Biochemist: The target is an ArsR/SmtB family transcription factor from Caldimonas: MSETRTDLAQHDAQLVFEQAAELFGLLAAPMRLRIISELCEGERNVSQLLERTGATQANMSQHLAMLYRAGVLTRRRDGSQVYYRLGDRRLAGLCRTLCTDVAAGLHASVPRDP

The starting minibinder is: SREEDERYLREVKERLKAWVEKGDSEAAKAELDKIKYRLENEPFSPEFREALREVYGNGEMRYYILLVAQQQ

Modelled complex:
Amino acid sequence: MSETRTDLAQHDAQLVFEQAAELFGLLAAPMRLRIISELCEGERNVSQLLERTGATQANMSQHLAMLYRAGVLTRRRDGSQVYYRLGDRRLAGLCRTLCTDVAAGLHASVPRDP
Amino acid sequence: SREEDERYLREVKERLKAWVEKGDSEAAKAELDKIKYRLENEPFSPEFREALREVYGNGEMRYYILLVAQQQ
């Protein structure tokens, strides 16, 4: 299969949309959004995240792996503890903007409707 | 000074974190209002201003999420 310059350029553009869609898919889970929000003020280890979110260890491990593999989180080891932190400022900023807007809208609509 | 600004940034970040985690939405709002006032009125360096805006944005997100949770 030969690739021409035009085929490669089209392949690169499609790859952009595929990768962007994958990142949006990472935000399509309430627990992952919660994890991101808990990390916005600094790093936390797994025990701290479990305490803050109420997730099971298996569920947390799954979500952390997904976010880490996608570059949303970075991590460091300190002895037996692994600390996670936000790695991509742009994605974290997008999540912050969206969650703030949704939460503000929900808050404003309740006091005026009843 | 630079050292005073860095201390303020660290301290306000910790206070916001603490008030949100305690569920004290009124105290969190008061701190956010103070940060916004200072961003609008203080001659901070561009680098410090950006850092403080990030603290404000993160705190604002957590504050509104807290407000929604308290309505339930």
């Amino acid at each position: 299969m030969s690739e021409t310059r035009t085929d490669l350029a089209q392949h690169d553009a499609q790859l952009v949309f595929e990768q962007a869609a994958e990142l949006f898919g990472l935000l399509a889970a309430p627990m992952r959004l919660r994890i991101i929000s808990e990390l916005c003020e600094g790093e936390r280890n797994v025990s701290q995240l479990l305490e803050r979110t109420g997730a099971t260890q298996a569920n947390m491990s799954q979500h952390l792996a997904m976010l880490y593999r996608a570059g949303v989180l970075t991590r460091r080891r300190d002895g037996s503890q692994v600390y996670y932190r936000l790695g991509d400022r742009r994605l974290a900023g997008l999540c912050r903007t969206l969650c703030t807007d949704v939460a503000a809208g929900l808050h404003a609509s309740v006091p005026r409707d009843p | 000074s630079r050292e005073e600004d860095e201390r303020y940034l660290r301290e306000v970040k910790e206070r916001l974190k603490a008030w949100v985690e305690k569920g004290d939405s009124e105290a969190a709002k008061a701190e956010l209002d103070k940060i916004k006032y200072r961003l609008e009125n203080e001659p901070f360096s561009p680098e410090f201003r950006e850092a403080l805006r990030e603290v404000y944005g993160n705190g604002e997100m957590r504050y509104y999420i807290l407000l929604v949770a308290q309505q339930q």

Structural biologist: All the structures and outcomes here are computed, from assessments of predicted interfaces, rather than measured.

Biochemist: The first step puts phenylalanine in place of the binder's Gln71, which hydrogen-bonds to the target's His107 and rests against Val110. What happens?

Structural biologist: It is expected to reduce affinity, so the starting design remains our reference, the best so far. The variant has no reliable placement. Phenylalanine cannot make that hydrogen bond, though this may not be the cause.

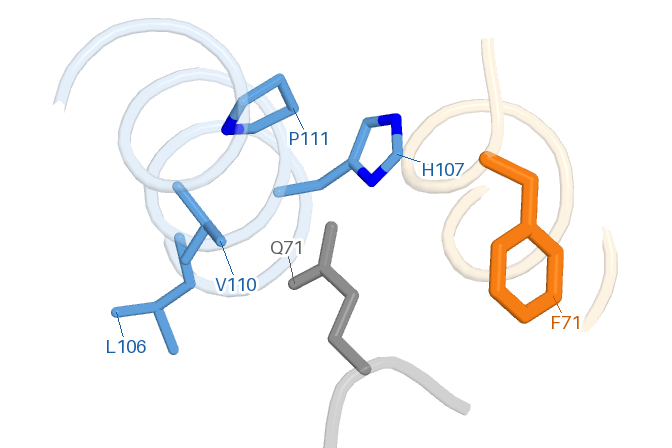
Phenylalanine in place of Gln71 near the target's His107 and Val110, overlaid on the earlier pose, with the old side chain gray, the new one orange and target residues blue. Here and below, any dashes link polar atoms that lie close in one sampled model; the description keeps to bonds found in a majority of the models.

Biochemist: What about glutamate in place of Lys13, with methionine in place of both Glu50 and Glu54? Lys13 touches the target's Glu41, Glu54 forms a salt bridge with its Arg89, and Glu50 has no steady partner.

Structural biologist: Together they are predicted to be deleterious. The pose is uncertain, but a lost salt bridge or a new negative charge near Glu41 could be responsible.

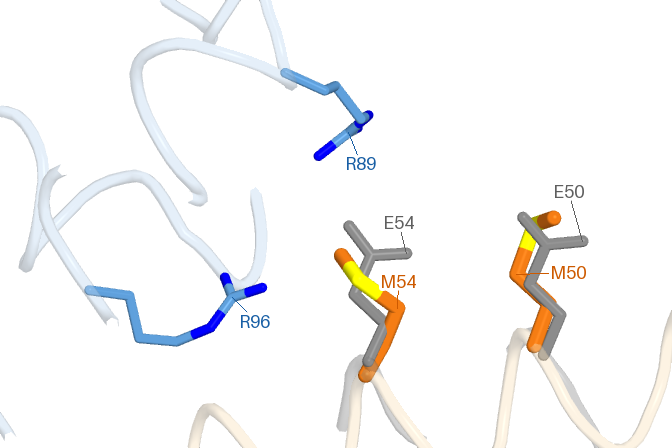
Methionines in place of Glu50 and Glu54, with the target's Arg89 and Arg96.

Biochemist: Next come arginine in place of Lys17, aspartate in place of Gly57 and isoleucine in place of Val68. On the target, Lys17 lies near Arg44, Gly57 grazes Arg96, and Val68 meets Ala103, Leu106 and His107.

Structural biologist: Expected affinity falls, and no dependable pose emerges. Arginine keeps a positive charge near Arg44 and isoleucine adds bulk in a contact area, but neither can be singled out.

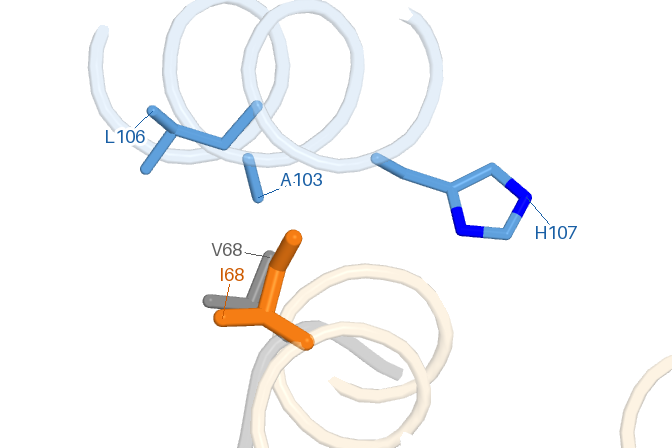
Isoleucine in place of Val68, beside the target's Ala103, Leu106 and His107.

Biochemist: And tryptophan in place of Lys17, proline in place of Glu60 and phenylalanine in place of Leu67? The old residues neighbor the target's Arg44, Thr100 and His107, respectively.

Structural biologist: That combination is predicted to be deleterious. Its contacts are unresolved, though proline might distort the binder's third helix, which carries most of the interface.

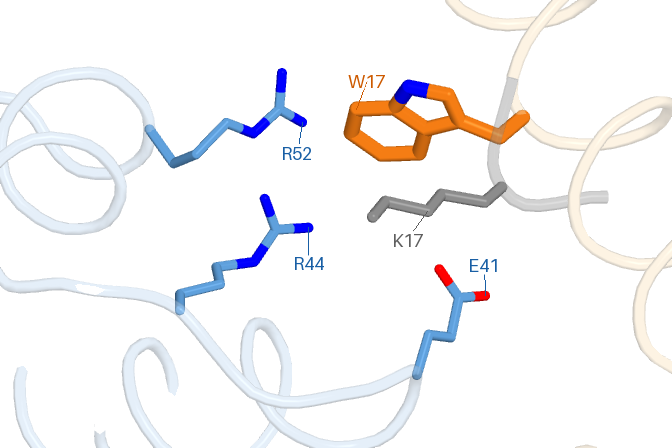
Tryptophan in place of Lys17, overlaid on the earlier pose near the target's Glu41, Arg44 and Arg52.

Biochemist: Suppose we put alanine in place of both Lys13 and Gln71, and glutamate in place of Arg62. Lys13 and Arg62 meet the target's Glu41, the latter through a salt bridge, while Gln71 bonds to its His107.

Structural biologist: These replacements are expected to reduce affinity. The complex is poorly defined, but reversing the charge at 62 plausibly turns attraction to Glu41 into repulsion.

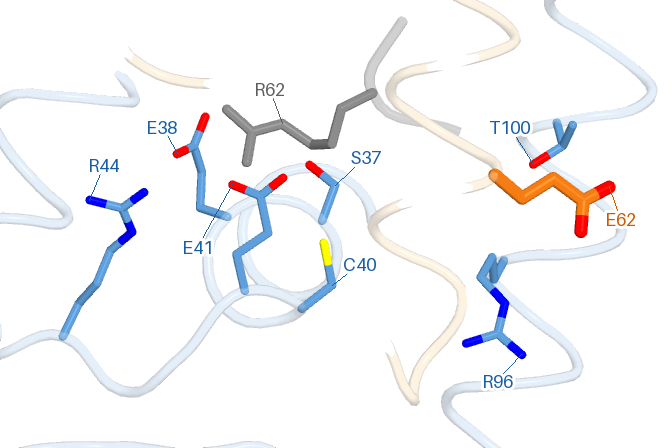
Glutamate in place of Arg62, overlaid on the earlier pose near the target's Glu38, Glu41 and Arg44.

Biochemist: How about methionine in place of Glu54, alanine in place of Gly57 and threonine in place of Gln71? Their present target partners are Arg89, Arg96 (faintly), and His107 with Val110.

Structural biologist: The prediction is deleterious, with no trustworthy pose. Methionine cannot form a salt bridge, and threonine may be too short to reach Val110.

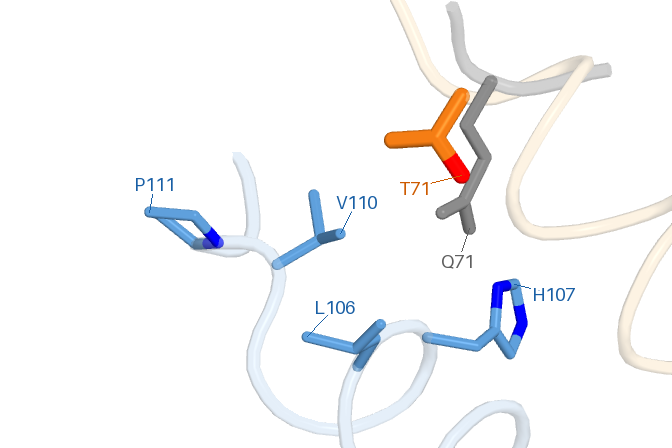
Threonine in place of Gln71, with the target's His107 and Val110.

Biochemist: Now take lysine in place of Glu21, leucine in place of Tyr64 and serine in place of Leu67. Glu21 pairs with the target's Arg44 and touches Arg52, Tyr64 covers its Ala103 and Ala104, and Leu67 leans on its His107.

Structural biologist: Affinity is expected to drop. The binder's position is unclear, but a lysine facing two target arginines is a likely liability.

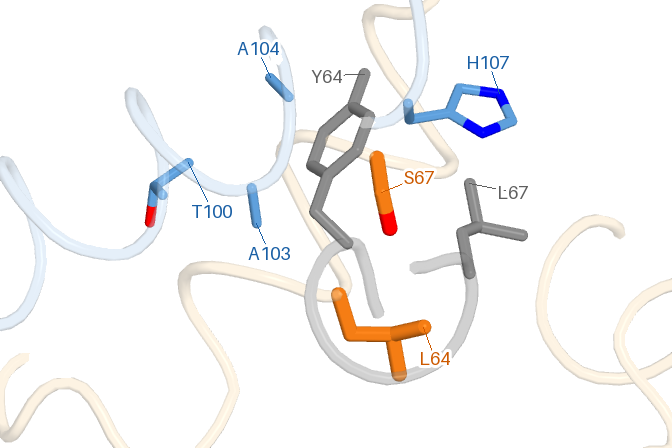
Leucine in place of Tyr64 and serine in place of Leu67, overlaid on the earlier pose by the target's Ala103, Ala104 and His107.

Biochemist: What does histidine in place of Tyr64 do alone, where the tyrosine lies over the target's two alanines?

Structural biologist: It is predicted to be deleterious, and the starting design is still the reference. Without a firm pose I can only infer that a smaller, more polar ring suits those methyl groups poorly.

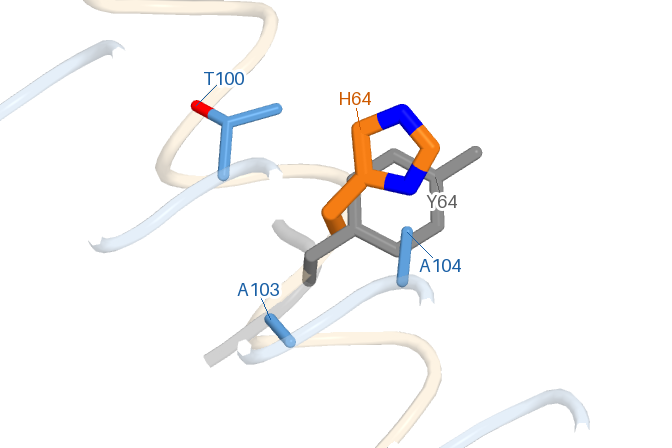
Histidine in place of Tyr64, near the target's Thr100, Ala103 and Ala104.

Biochemist: And aspartate in place of Glu21, which has the salt bridge to the target's Arg44 and the contact with Arg52?

Structural biologist: This is expected to enhance affinity, and it becomes the reference. Asp21 forms salt bridges with both arginines and a backbone hydrogen bond with Arg52. The binder's Lys17 also gains a hydrogen bond to the backbone of the target's Glu43. The shorter side chain probably positions its charge better, despite the target's Glu38 nearby.

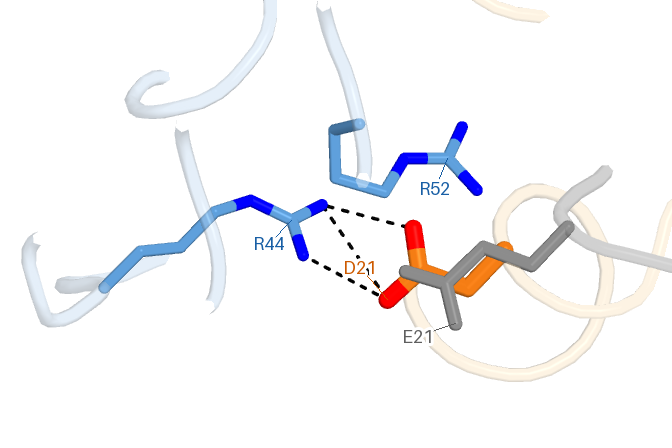
Aspartate in place of Glu21, with the target's Arg44 and Arg52.

Biochemist: What about tryptophan in place of Asp21, the partner of those two target arginines?

Structural biologist: Predicted affinity declines, so aspartate stays. No clear pose results, but a bulky, neutral ring cannot make either salt bridge, which suggests that charge matters here.

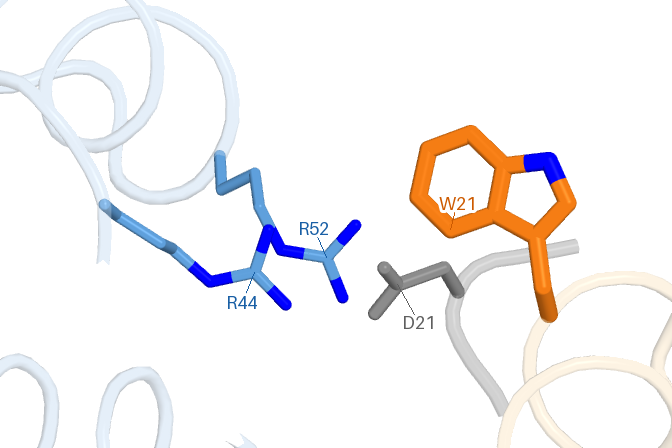
Tryptophan in place of Asp21, with the target's Arg44 and Arg52.

Biochemist: Consider serine in place of Gly59, alanine in place of Arg62 and lysine in place of Tyr64. Gly59 brushes the target's Glu41, Arg62 now pairs with its Glu38 and Glu41, and Tyr64 covers its alanines.

Structural biologist: They are predicted to be strongly deleterious. The placement is doubtful, but removing two salt bridges and putting a charge on a nonpolar patch could both contribute.

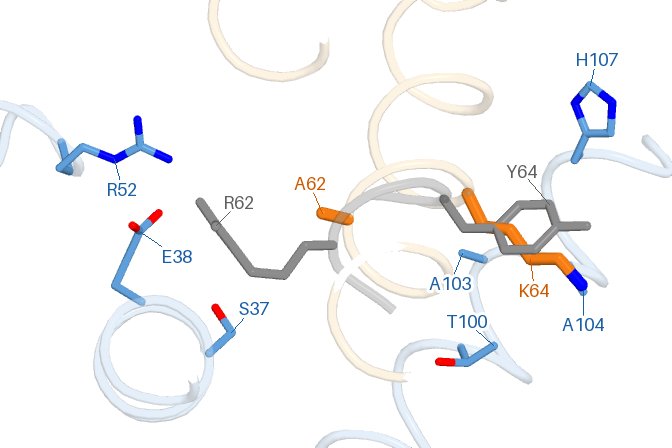
Alanine in place of Arg62 and lysine in place of Tyr64, with the target's Glu38, Ala103 and Ala104.

Biochemist: Then lysine in place of Gly57, leucine in place of Tyr64 and tyrosine in place of Gln71? On the target, Gly57 skims Arg96 and Thr100, Tyr64 meets the alanines, and Gln71 contacts His107 and Val110.

Structural biologist: The set is expected to enhance affinity and is carried forward. Lys57 lies against Arg96 despite their like charges, Leu64 touches Ala104, and Tyr71 rests on Val110. The binder's Glu54 gains a salt bridge to Arg96, while its Glu60 loosens from Thr100. Better packing and that bridge may explain it, but no replacement earns the credit alone. Evidently the hydrogen bond to His107 is dispensable here.

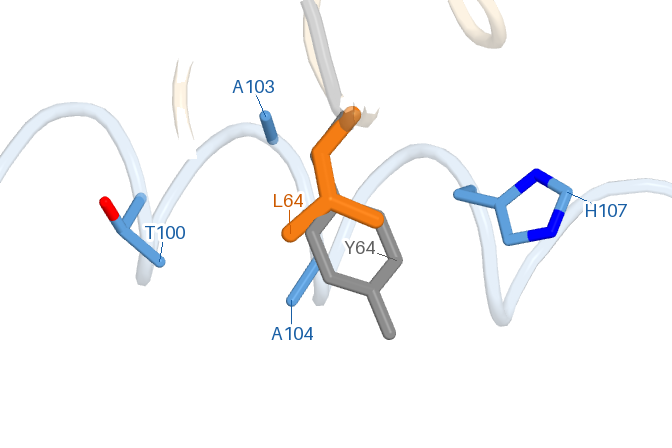
Leucine in place of Tyr64, with the target's Ala103, Ala104 and His107.

Biochemist: What follows from threonine in place of Glu60 and valine in place of both Leu64 and Tyr71? Those now touch the target's Thr100 (only just), Ala104 and Val110.

Structural biologist: A large loss of affinity is predicted, with the pose unsettled. All three newcomers are short and branched near the backbone, so they may lack reach and weaken the helix.

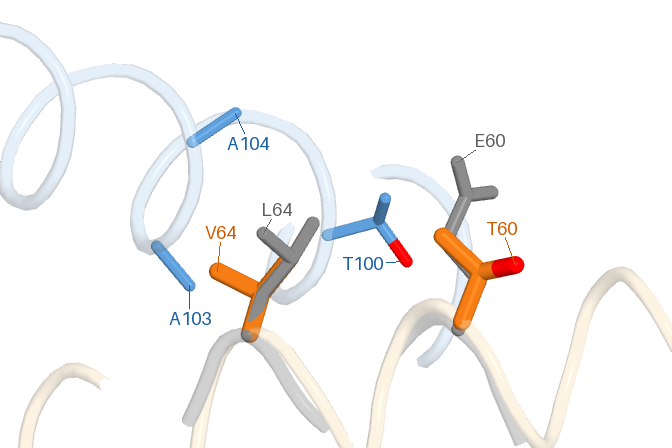
Valine in place of Leu64 and threonine in place of Glu60, overlaid on the earlier pose near the target's Thr100 and Ala104.

Biochemist: And leucine in place of Met61, which nestles among the target's Ser37, Cys40, Arg96 and Cys99?

Structural biologist: That alone is expected to reduce affinity sharply. Leu61 keeps Arg96 and Cys99 and adds Thr100, but loses Ser37 and Cys40. The binder's Arg62 draws against the target's Glu38, while Lys17 loses its hydrogen bond. Methionine's long, flexible chain probably spans the gap between two target helices better than branched leucine.

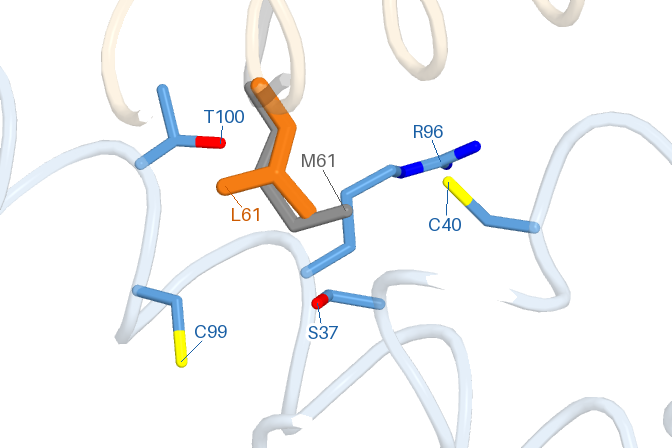
Leucine in place of Met61, among the target's Ser37, Cys40, Arg96, Cys99 and Thr100.

Biochemist: How do arginine in place of Lys13, tyrosine in place of Glu54 and lysine in place of Arg62 fare? Lys13 hardly reaches the target's Glu41, Glu54 pairs with its Arg96, and Arg62 with its Glu38 and Glu41.

Structural biologist: They are predicted to be markedly deleterious, and the geometry is uncertain. Tyrosine removes the charge at 54, and lysine may engage two glutamates less well than arginine's broad tip.

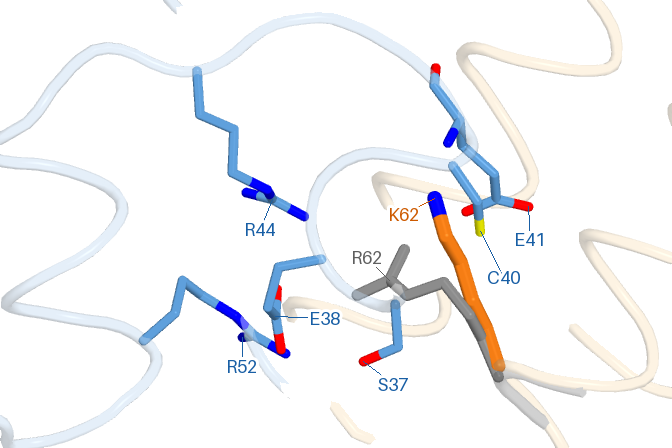
Lysine in place of Arg62, overlaid on the earlier pose by the target's Glu38 and Glu41.

Biochemist: Take lysine in place of Glu54, glutamate in place of Lys57 and glutamine in place of Arg62. The first two currently meet the target's Arg96, and the third its pair of glutamates.

Structural biologist: Expected affinity falls steeply, with no credible pose. Swapping the charges near Arg96 may not preserve the geometry, and neutral glutamine cannot replace Arg62's salt bridges.

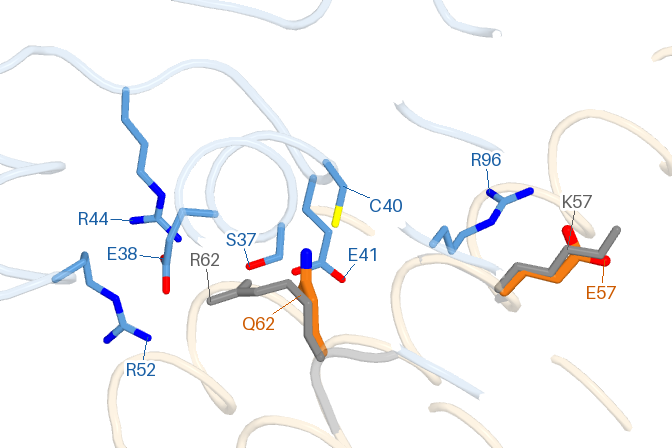
Glutamine in place of Arg62 and glutamate in place of Lys57, overlaid on the earlier pose near the target's Glu38, Glu41 and Arg96.

Biochemist: What of alanine in place of Asp21, tyrosine in place of Lys57 and threonine in place of Glu60? On the target, Asp21 holds Arg44 and Arg52, Lys57 flanks Arg96, and Glu60 grazes Thr100.

Structural biologist: This step is predicted to be highly deleterious. Its contacts cannot be read reliably, but losing Asp21's salt bridges is a likely contributor.

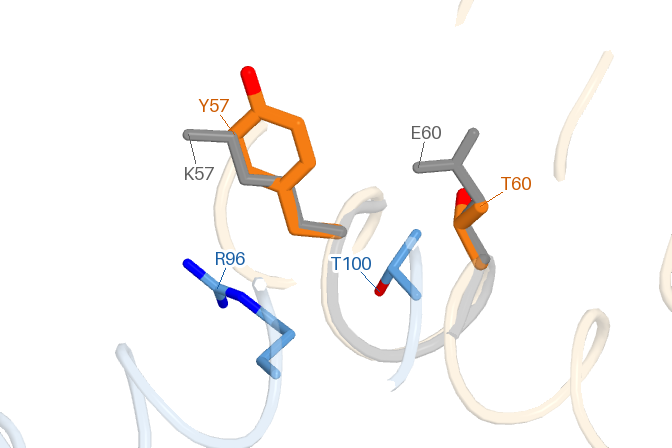
Tyrosine in place of Lys57 and threonine in place of Glu60, overlaid on the earlier pose by the target's Arg96 and Thr100.

Biochemist: And asparagine in place of Lys13, valine in place of Ala28 and glutamate in place of Leu67? Lys13 brushes the target's Glu41, Ala28 has no steady partner, and Leu67 leans on its His107.

Structural biologist: These are expected to enhance affinity, giving a new reference. Each position keeps much the same contacts, so those don't explain the gain. Elsewhere, the binder's Lys17, Arg62 and Leu64 settle against the target's Arg44, Glu38 and Ala103, respectively, while Met61 loses Cys40. The binder may simply be seated a little differently.

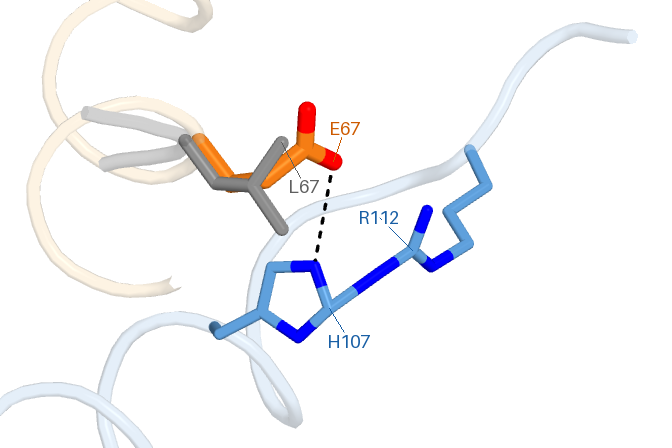
Glutamate in place of Leu67, with the target's His107 and Arg112.

Biochemist: Which design is best overall?

Structural biologist: That one, carrying Asn13, Asp21, Val28, Lys57, Leu64, Glu67 and Tyr71. It has a confidently modelled interface and is predicted to bind far better than the start: SREEDERYLREVNERLKAWVDKGDSEAVKAELDKIKYRLENEPFSPEFREALREVYKNGEMRYLILEVAQYQ

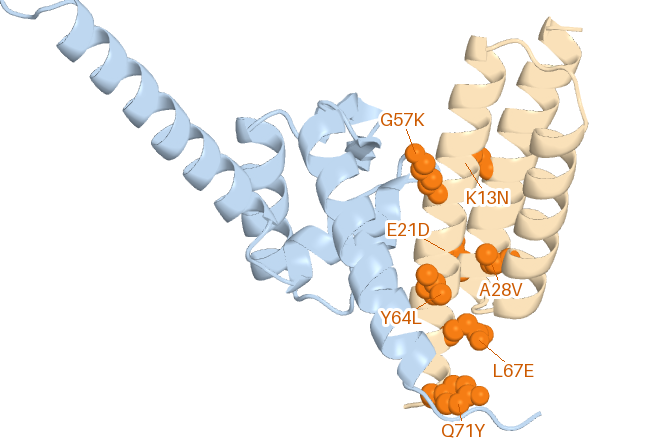
The final complex, with the target pale blue, the binder pale orange and side chains that differ from the start as orange spheres.

Biochemist: So what does this target want from a binder?

Structural biologist: The predictions favor matched charges at one end of the site. Binder position 21 suits a short acid facing the target's Arg44 and Arg52. An arginine at 62 pairs with its Glu38 and Glu41, and a glutamate at 54 with its Arg96. The binder's Asn58 and Lys17 hydrogen-bond to the target's backbone, though Asn58 is never varied.

In the middle, the predictions favor flexible methionine at 61, against the target's Ser37, Arg96 and Cys99. Beyond it, the binder's Leu64, Val68 and Tyr71 cover the target's surface from Ala103 to Val110, with Glu67 beside His107. Leu64, Glu67 and Tyr71 are supported only in combinations, as is Lys57.

The clearest things to avoid are leucine at 61, tryptophan at 21, histidine at 64 and phenylalanine in place of Gln71, each predicted to be deleterious alone. Combined replacements also argue, less directly, against giving up the acids at 21 and 54 or the arginine at 62, and against proline or added short, branched residues in the third helix.